# Substitutions in a nanobody against a DUF4387 protein

The target was a DUF4387 domain-containing protein from Actinomycetota.

Target sequence, possibly one domain of the protein: METLRDLAKTLRSKNCDPFNTTFDVFFDDPHTYRRVKESGAINAADIAAMYGIQPDQVLGIYFLDGAMAFKVTIVKDIPSSDPDCKDVFGAHQHLQLSNVPIPERSCQ

Starting nanobody, numbered sequentially along the chain: DVQLVESGGGLVQPGGSLRLSCAASESGYLSARMAWYRQGPGEQRELVAVIFSTGATAYADSVKGRFTISRDNAKNMVYLLMSNLRPEDTAVYYCNRFQGGPWGQGTQVTVSS

Backbone model:
Amino acid sequence: METLRDLAKTLRSKNCDPFNTTFDVFFDDPHTYRRVKESGAINAADIAAMYGIQPDQVLGIYFLDGAMAFKVTIVKDIPSSDPDCKDVFGAHQHLQLSNVPIPERSCQ
Amino acid sequence: DVQLVESGGGLVQPGGSLRLSCAASESGYLSARMAWYRQGPGEQRELVAVIFSTGATAYADSVKGRFTISRDNAKNMVYLLMSNLRPEDTAVYYCNRFQGGPWGQGTQVTVSS
Repeated sequence: METLRDLAKTLRSKNCDPFNTTFDVFFDDPHTYRRVKESGAINAADIAAMYGIQPDQVLGIYFLDGAMAFKVTIVKDIPSSDPDCKDVFGAHQHLQLSNVPIPERSCQ
Repeated sequence: DVQLVESGGGLVQPGGSLRLSCAASESGYLSARMAWYRQGPGEQRELVAVIFSTGATAYADSVKGRFTISRDNAKNMVYLLMSNLRPEDTAVYYCNRFQGGPWGQGTQVTVSS
């Protein structure tokens, strides 16, 4: 089963502040980019469930056709004021997204 | 908190068919991305099929064309229709959220001549 990691050229994550994480996914093939964009695998409801957040905490999913890339920004409920909060590993959060299986294009 | 119950397993001959069912204790739990996994004797649990909230599906290469994952929101059920079963499909089958959630007890599928 092909995953986002198998199809993407580059997949990375970045914490923008204590609560915001952005995922950037780049492709080097237009057919692969279109497959992912049209797959139904990349959507707010499923991303929210994956990260244990509400759908309105998925701030945006942006497909940039000219760059053959998409961007996802999420907000997490983990408060930065908690002295035991150790969200220093925001860069590891792309592992869950990278393992998402990508449907083959429909034959319909 | 959520409990998942798999059912529909059993003993079947090669080439046979079974339909597995997945129920959840919480309404709406099964409308998100769901998956079927299986674990054969001495093997790690492996992903078999996924259904996304959009209704899109994906399958492991070993079951593609033989298995169909589906969801009935009115009945709050997720299914795995297995056809043309082979001895290597023998395993305990589990439904779960993709990448998380509690596990049920699973349902045993045994394919033997």

All structures and binding outcomes here are computational predictions, and none comes from an assay.

## Gln99Glu

With Gln99Glu in CDR3, the nanobody was predicted to bind more strongly. Gln99 had rested on target Gln96 and hydrogen-bonded to its backbone, whereas the glutamate lay against target Ala49. Binder Val50 gained contact with target Met1, but binder Arg33 lost its backbone hydrogen bond to target Asp46, and binder Phe98 left target Asn99. This mixed exchange did not clearly explain the gain. The mutant became the incumbent.

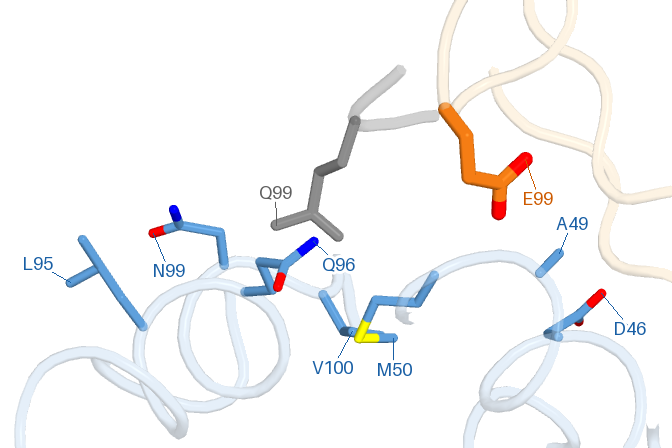
Gln99Glu near target Ala49, Gln96 and Asn99, with the old side chain gray, the new one orange and target residues blue. The close-ups each come from a single predicted structure, whose polar contacts are dashed; the description keeps to bonds found in a majority of the models.

## Ser53Lys

The model estimated that Ser53Lys in CDR2 greatly diminished binding relative to the incumbent. Ser53 had hydrogen-bonded to target Asn43 and Asp46, also engaging Asp46 through its backbone. The mutant could not be placed reliably on the target. Although lysine can pair with aspartate, it was probably too long for a site that suited a small hydroxyl.

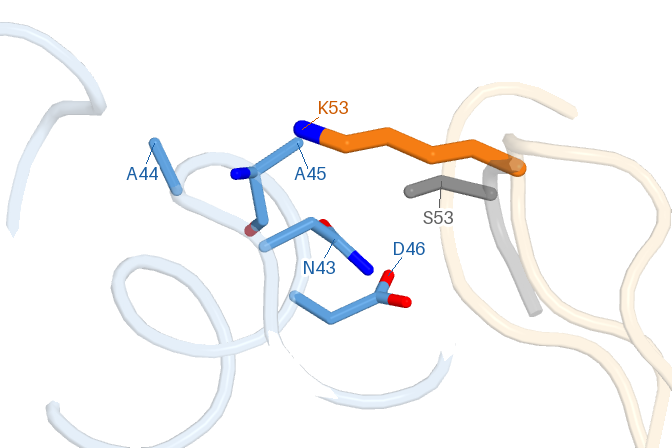
Ser53Lys laid onto the earlier pose, beside target Asn43 and Asp46.

## Ala58Lys

Engineered into the incumbent, Ala58Lys in CDR2 sharply loosened predicted binding. The alanine's methyl group had sat against target Met1 and Pro103, and with lysine no convincing complex emerged. A long, charged side chain may have been hard to accommodate between these nonpolar neighbours.

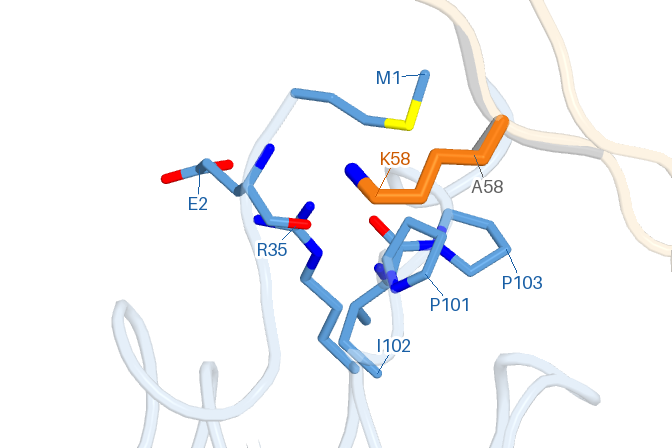
Ala58Lys laid onto the earlier pose, near target Met1 and Pro103.

## Arg33Leu

The expectation from the model was that Arg33Leu in CDR1 strengthened binding. Arg33 had leaned on target Asp46 without forming a salt bridge. Leucine kept that contact, reached target Met50 and restored the backbone hydrogen bond to Asp46, suggesting that a compact hydrophobe suited this helix better.

Elsewhere, binder Phe52, Ala56 and Arg97 picked up target Asp46, Pro103 and Ala49, respectively, while binder Val50, Thr54 and Ala58 let go of target Met1, Asn43 and Pro103. Leu33 joined Glu99 in the incumbent.

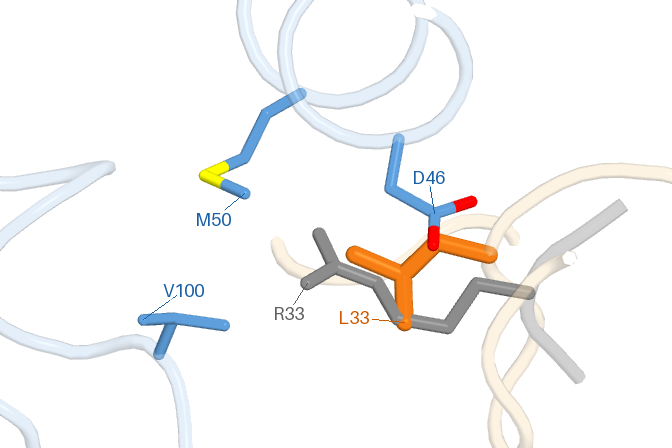
Arg33Leu beside target Asp46, Met50 and Val100.

## Phe52Ile

Carrying Phe52Ile in CDR2, the nanobody was predicted to bind far less strongly. The aromatic ring had spanned target Ala41, Asp46, Val100, Pro101 and Pro103. Isoleucine retained Ala41 and Pro103 and touched target Gly40, but missed the rest. Binder Thr54 and Ala56 also came off Gly40, Thr54 losing its hydrogen bond there. The ring apparently both covered this largely nonpolar patch and positioned its own loop.

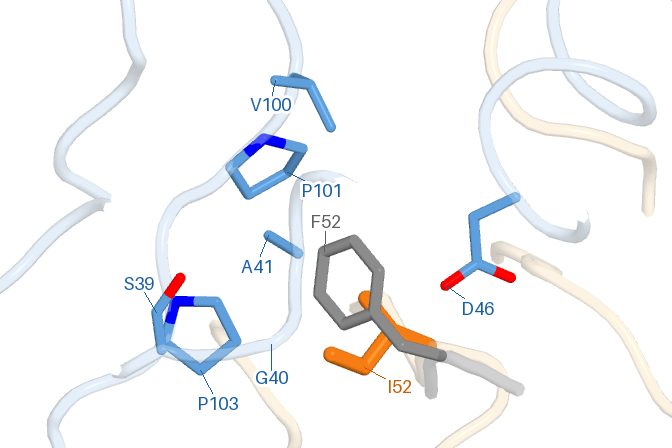
Phe52Ile among target Gly40, Ala41, Asp46, Val100, Pro101 and Pro103.

## Phe52Val

The model estimated that Phe52Val also cut binding severely. Of the ring's partners, valine reached only target Ala41, and binder Ala56 again lost target Gly40. Taken with isoleucine, this suggested that hydrophobicity was insufficient without the ring's breadth.

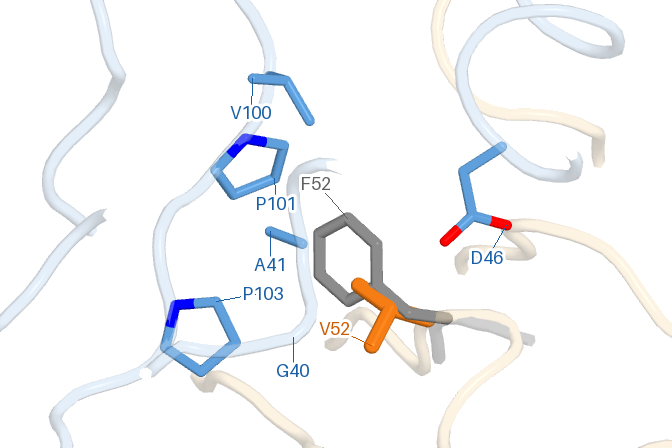
Phe52Val among target Ala41, Asp46, Val100, Pro101 and Pro103.

## Ala56Val

Introduced into the incumbent, Ala56Val in CDR2 loosened modelled binding. Alanine had touched target Gly40 and Pro103, but valine kept only Pro103. A new contact between binder Phe98 and target Met50 did not compensate. Glycine allows a very close approach to the backbone, which the branched side chain may have obstructed.

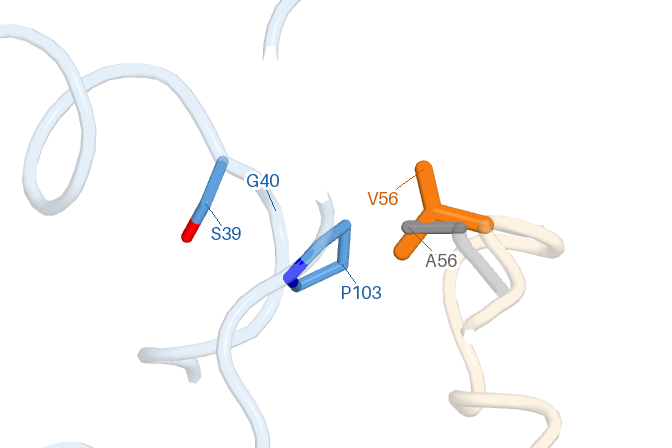
Ala56Val near target Ser39, Gly40 and Pro103.

## Ser53Val

The forecast was that Ser53Val weakened binding. Valine nestled against target Ala45 and Asp46 and kept the backbone hydrogen bond to Asp46, but could not replace the hydroxyl's bonds to target Asn43 and Asp46. Binder Thr54 regained Asn43, while binder Ala56 and Arg97 lost target Pro103 and Ala49. Valine's modest size probably allowed docking where lysine had not, though nonpolar contact seemed a poor trade for hydrogen bonds.

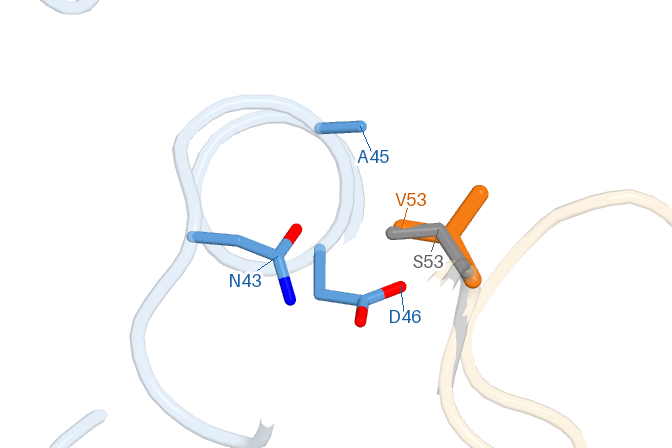
Ser53Val beside target Asn43, Ala45 and Asp46.

## Gly101Asp

With Gly101Asp in CDR3, the nanobody was predicted to bind about as strongly as before. Neither residue made lasting contact with the target, which probably explained the indifference. Binder Glu99, which in the incumbent had settled against target Asn99, lost that packing at no evident cost. The substitution was not kept.

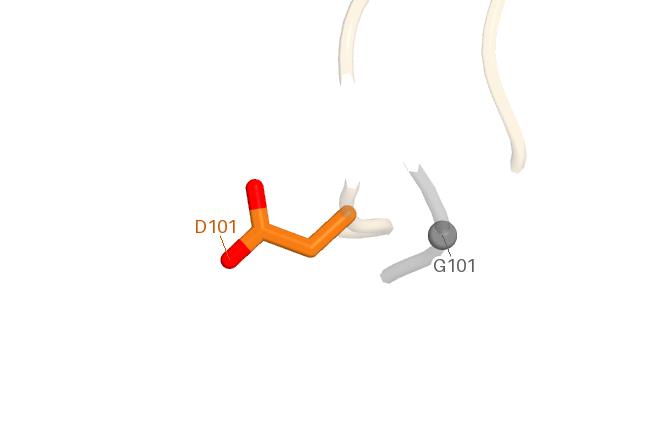
Gly101Asp, with no target residue close enough to be drawn.

## Ser53Arg

The model estimated that Ser53Arg greatly reduced binding. As with lysine, no dependable docking arrangement replaced the one in which serine bonded to target Asn43 and Asp46. Both long, basic residues fared worse than valine, so size likely mattered more here than charge complementarity with Asp46.

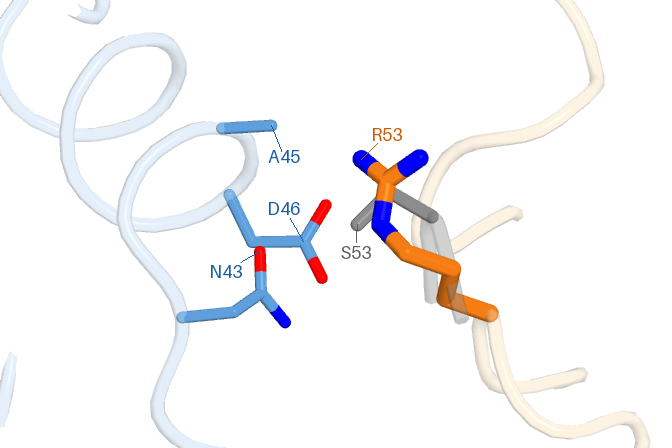
Ser53Arg laid onto the earlier pose, beside target Asn43, Ala45 and Asp46.

## Arg97Thr

Built into the incumbent, Arg97Thr in CDR3 loosened predicted binding. Arginine had reached target Ala49, whereas the shorter threonine found no stable partner. Binder Glu99 shifted toward target Met50, giving up both its hydrogen bond and its packing with target Asn99. Arg97 may therefore have supplied reach and helped to orient CDR3.

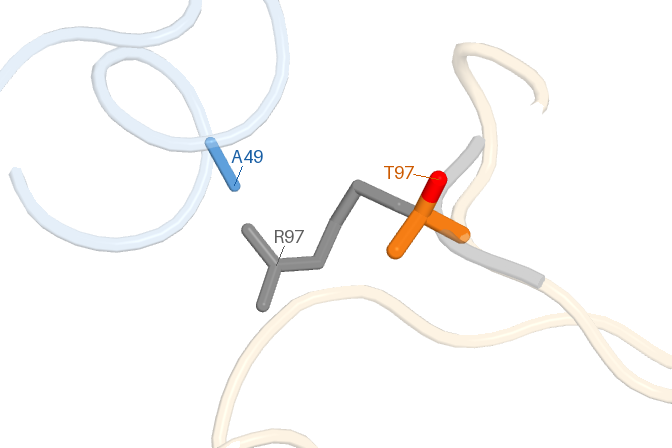
Arg97Thr near target Ala49.

## Ala56Lys

The computed expectation was that Ala56Lys weakened binding. Lysine kept target Pro103 and hydrogen-bonded to the backbone of target Ser39, but lost target Gly40. Binder Thr54 lost its hydrogen bond to Gly40, and binder Glu99 detached from target Asn99. New contacts of binder Ala32 and Phe98 with target Ala45 and Met50, respectively, did not make up the difference. As with valine, extra bulk seemed to disturb the fit at Gly40.

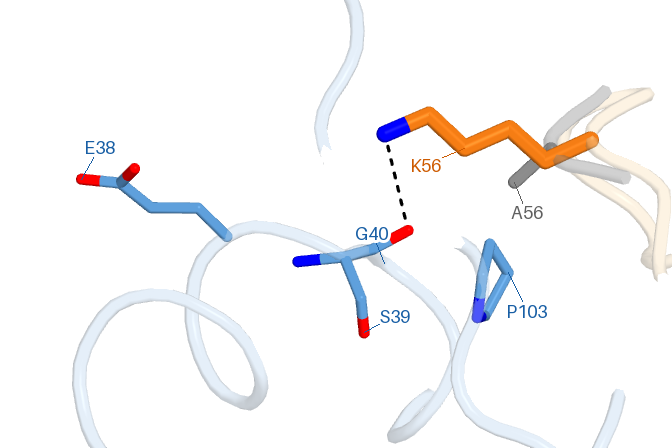
Ala56Lys near target Ser39, Gly40 and Pro103.

## Arg97Phe

Given Arg97Phe, the nanobody was predicted to bind less strongly. Despite its size, phenylalanine did not hold arginine's contact with target Ala49, and no other contacts changed. Since threonine had also missed Ala49, the position may have needed arginine's flexible length or its charge; these mutants did not distinguish the two.

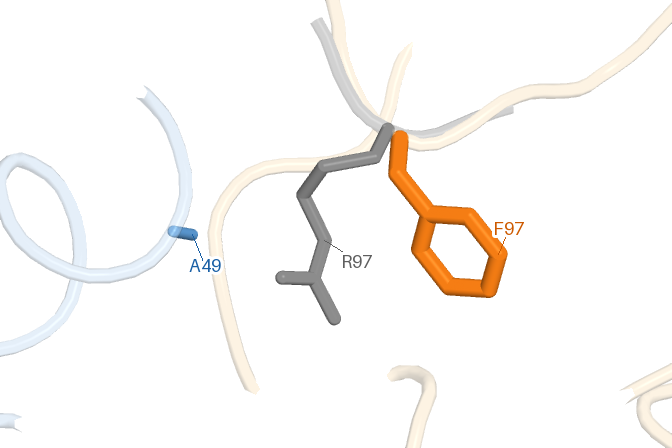
Arg97Phe near target Ala49.

## Ala56Gln

The model estimated that Ala56Gln diminished binding substantially. Like lysine, glutamine kept target Pro103 and bonded to the backbone of target Ser39, while losing target Gly40. Binder Thr54 again lost its hydrogen bond to Gly40, and binder Ala58 came away from target Met1. Every larger residue tried at position 56 had forfeited Gly40, pointing to limited room, though the contacts did not establish why glutamine cost the most.

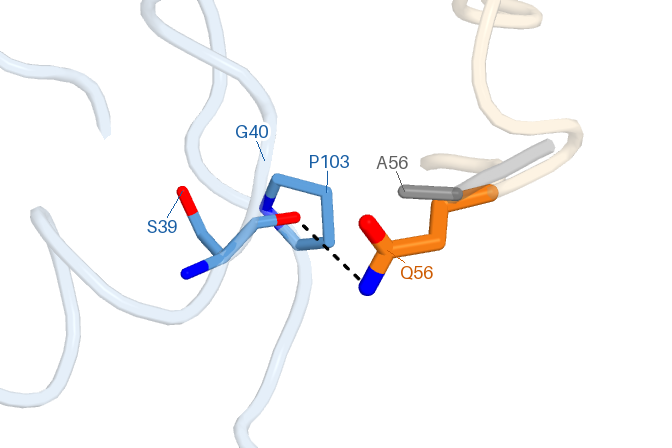
Ala56Gln near target Ser39, Gly40 and Pro103.

## Ala32Val

Engineered into the incumbent, Ala32Val in CDR1 tightened predicted binding. Alanine had only grazed target Ala45, Asp46 and Ala49, whereas valine sat firmly against Ala45 and Ala49. These alanines lie a helical turn apart and offer a small nonpolar surface, and the added methyl groups probably closed the gap to it. The mutant became the incumbent, retaining Leu33 and Glu99.

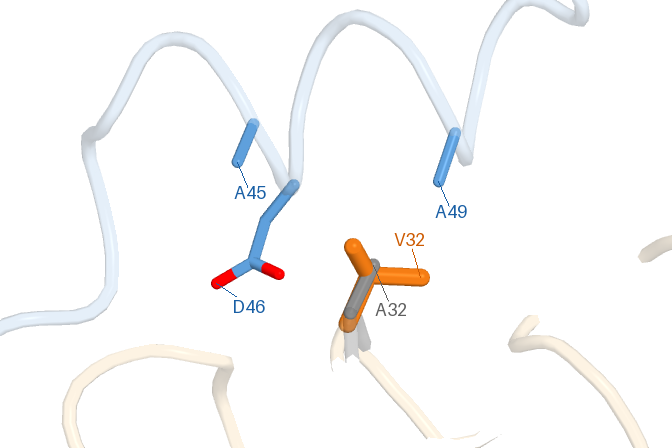
Ala32Val beside target Ala45, Asp46 and Ala49.

## Val50Arg

The forecast was that Val50Arg in CDR2 weakened binding drastically. Valine had rested on target Pro101, but arginine merely brushed target Asn99, and the nanobody shifted on the target. Binder Val32, Leu47 and Phe52 lost target Ala49, Met1 and Ala41, respectively. In the new position, binder Leu33 met Ala49, and binder Thr54 met Ala41 and target Pro103. A long, charged residue apparently could not occupy this nonpolar spot without displacing the interface.

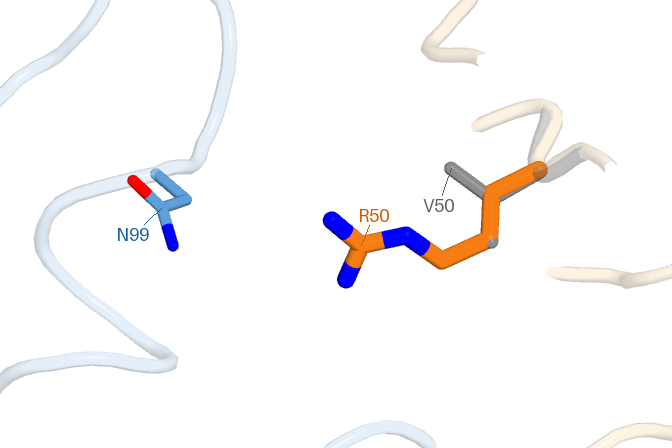
Val50Arg near target Asn99, with the old binder laid onto the new pose.

## What this target wants from a binder

The best design was Ala32Val + Arg33Leu + Gln99Glu, which had a confidently modelled interface and was predicted to bind far better than the starting nanobody.

Final sequence: DVQLVESGGGLVQPGGSLRLSCAASESGYLSVLMAWYRQGPGEQRELVAVIFSTGATAYADSVKGRFTISRDNAKNMVYLLMSNLRPEDTAVYYCNRFEGGPWGQGTQVTVSS

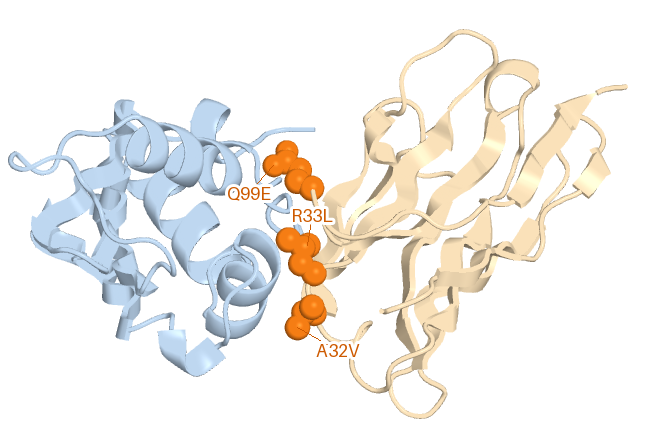
The final complex, with the target pale blue, the binder pale orange and the side chains that differ from the start as orange spheres.

The predictions favored a CDR2 built around a broad aromatic ring and small neighbours. Binder Phe52 covered target Ala41, Asp46, Val100 and Pro103. Binder Ser53 supplied a small hydroxyl for target Asn43 and Asp46, while binder Thr54 and Ala56 fitted closely at target Gly40. Small nonpolar residues suited binder positions 50 and 58, facing target Pro101 and Met1.

In CDR1, the predictions favored moderately sized hydrophobes against the target helix: Val32 on Ala45 and Ala49, and Leu33 on Asp46 and Met50. In CDR3 they favored Glu99, finally hydrogen-bonded to target Asn99, and Arg97, although its contact with target Ala49 was not steady in the final model. Binder Phe98 lay on target Asn99, Val100 and Pro101, framework Leu47 touched target Met1, and framework Lys64 formed a salt bridge with target Glu104, but these positions were never varied.

The predictions argued against replacing the ring at binder position 52 with smaller aliphatic residues, removing the hydroxyl at 53, enlarging 56, or putting long basic side chains at 50, 53 or 58. Above all, they favored keeping CDR2 close to the target's Gly40 loop and Asp46.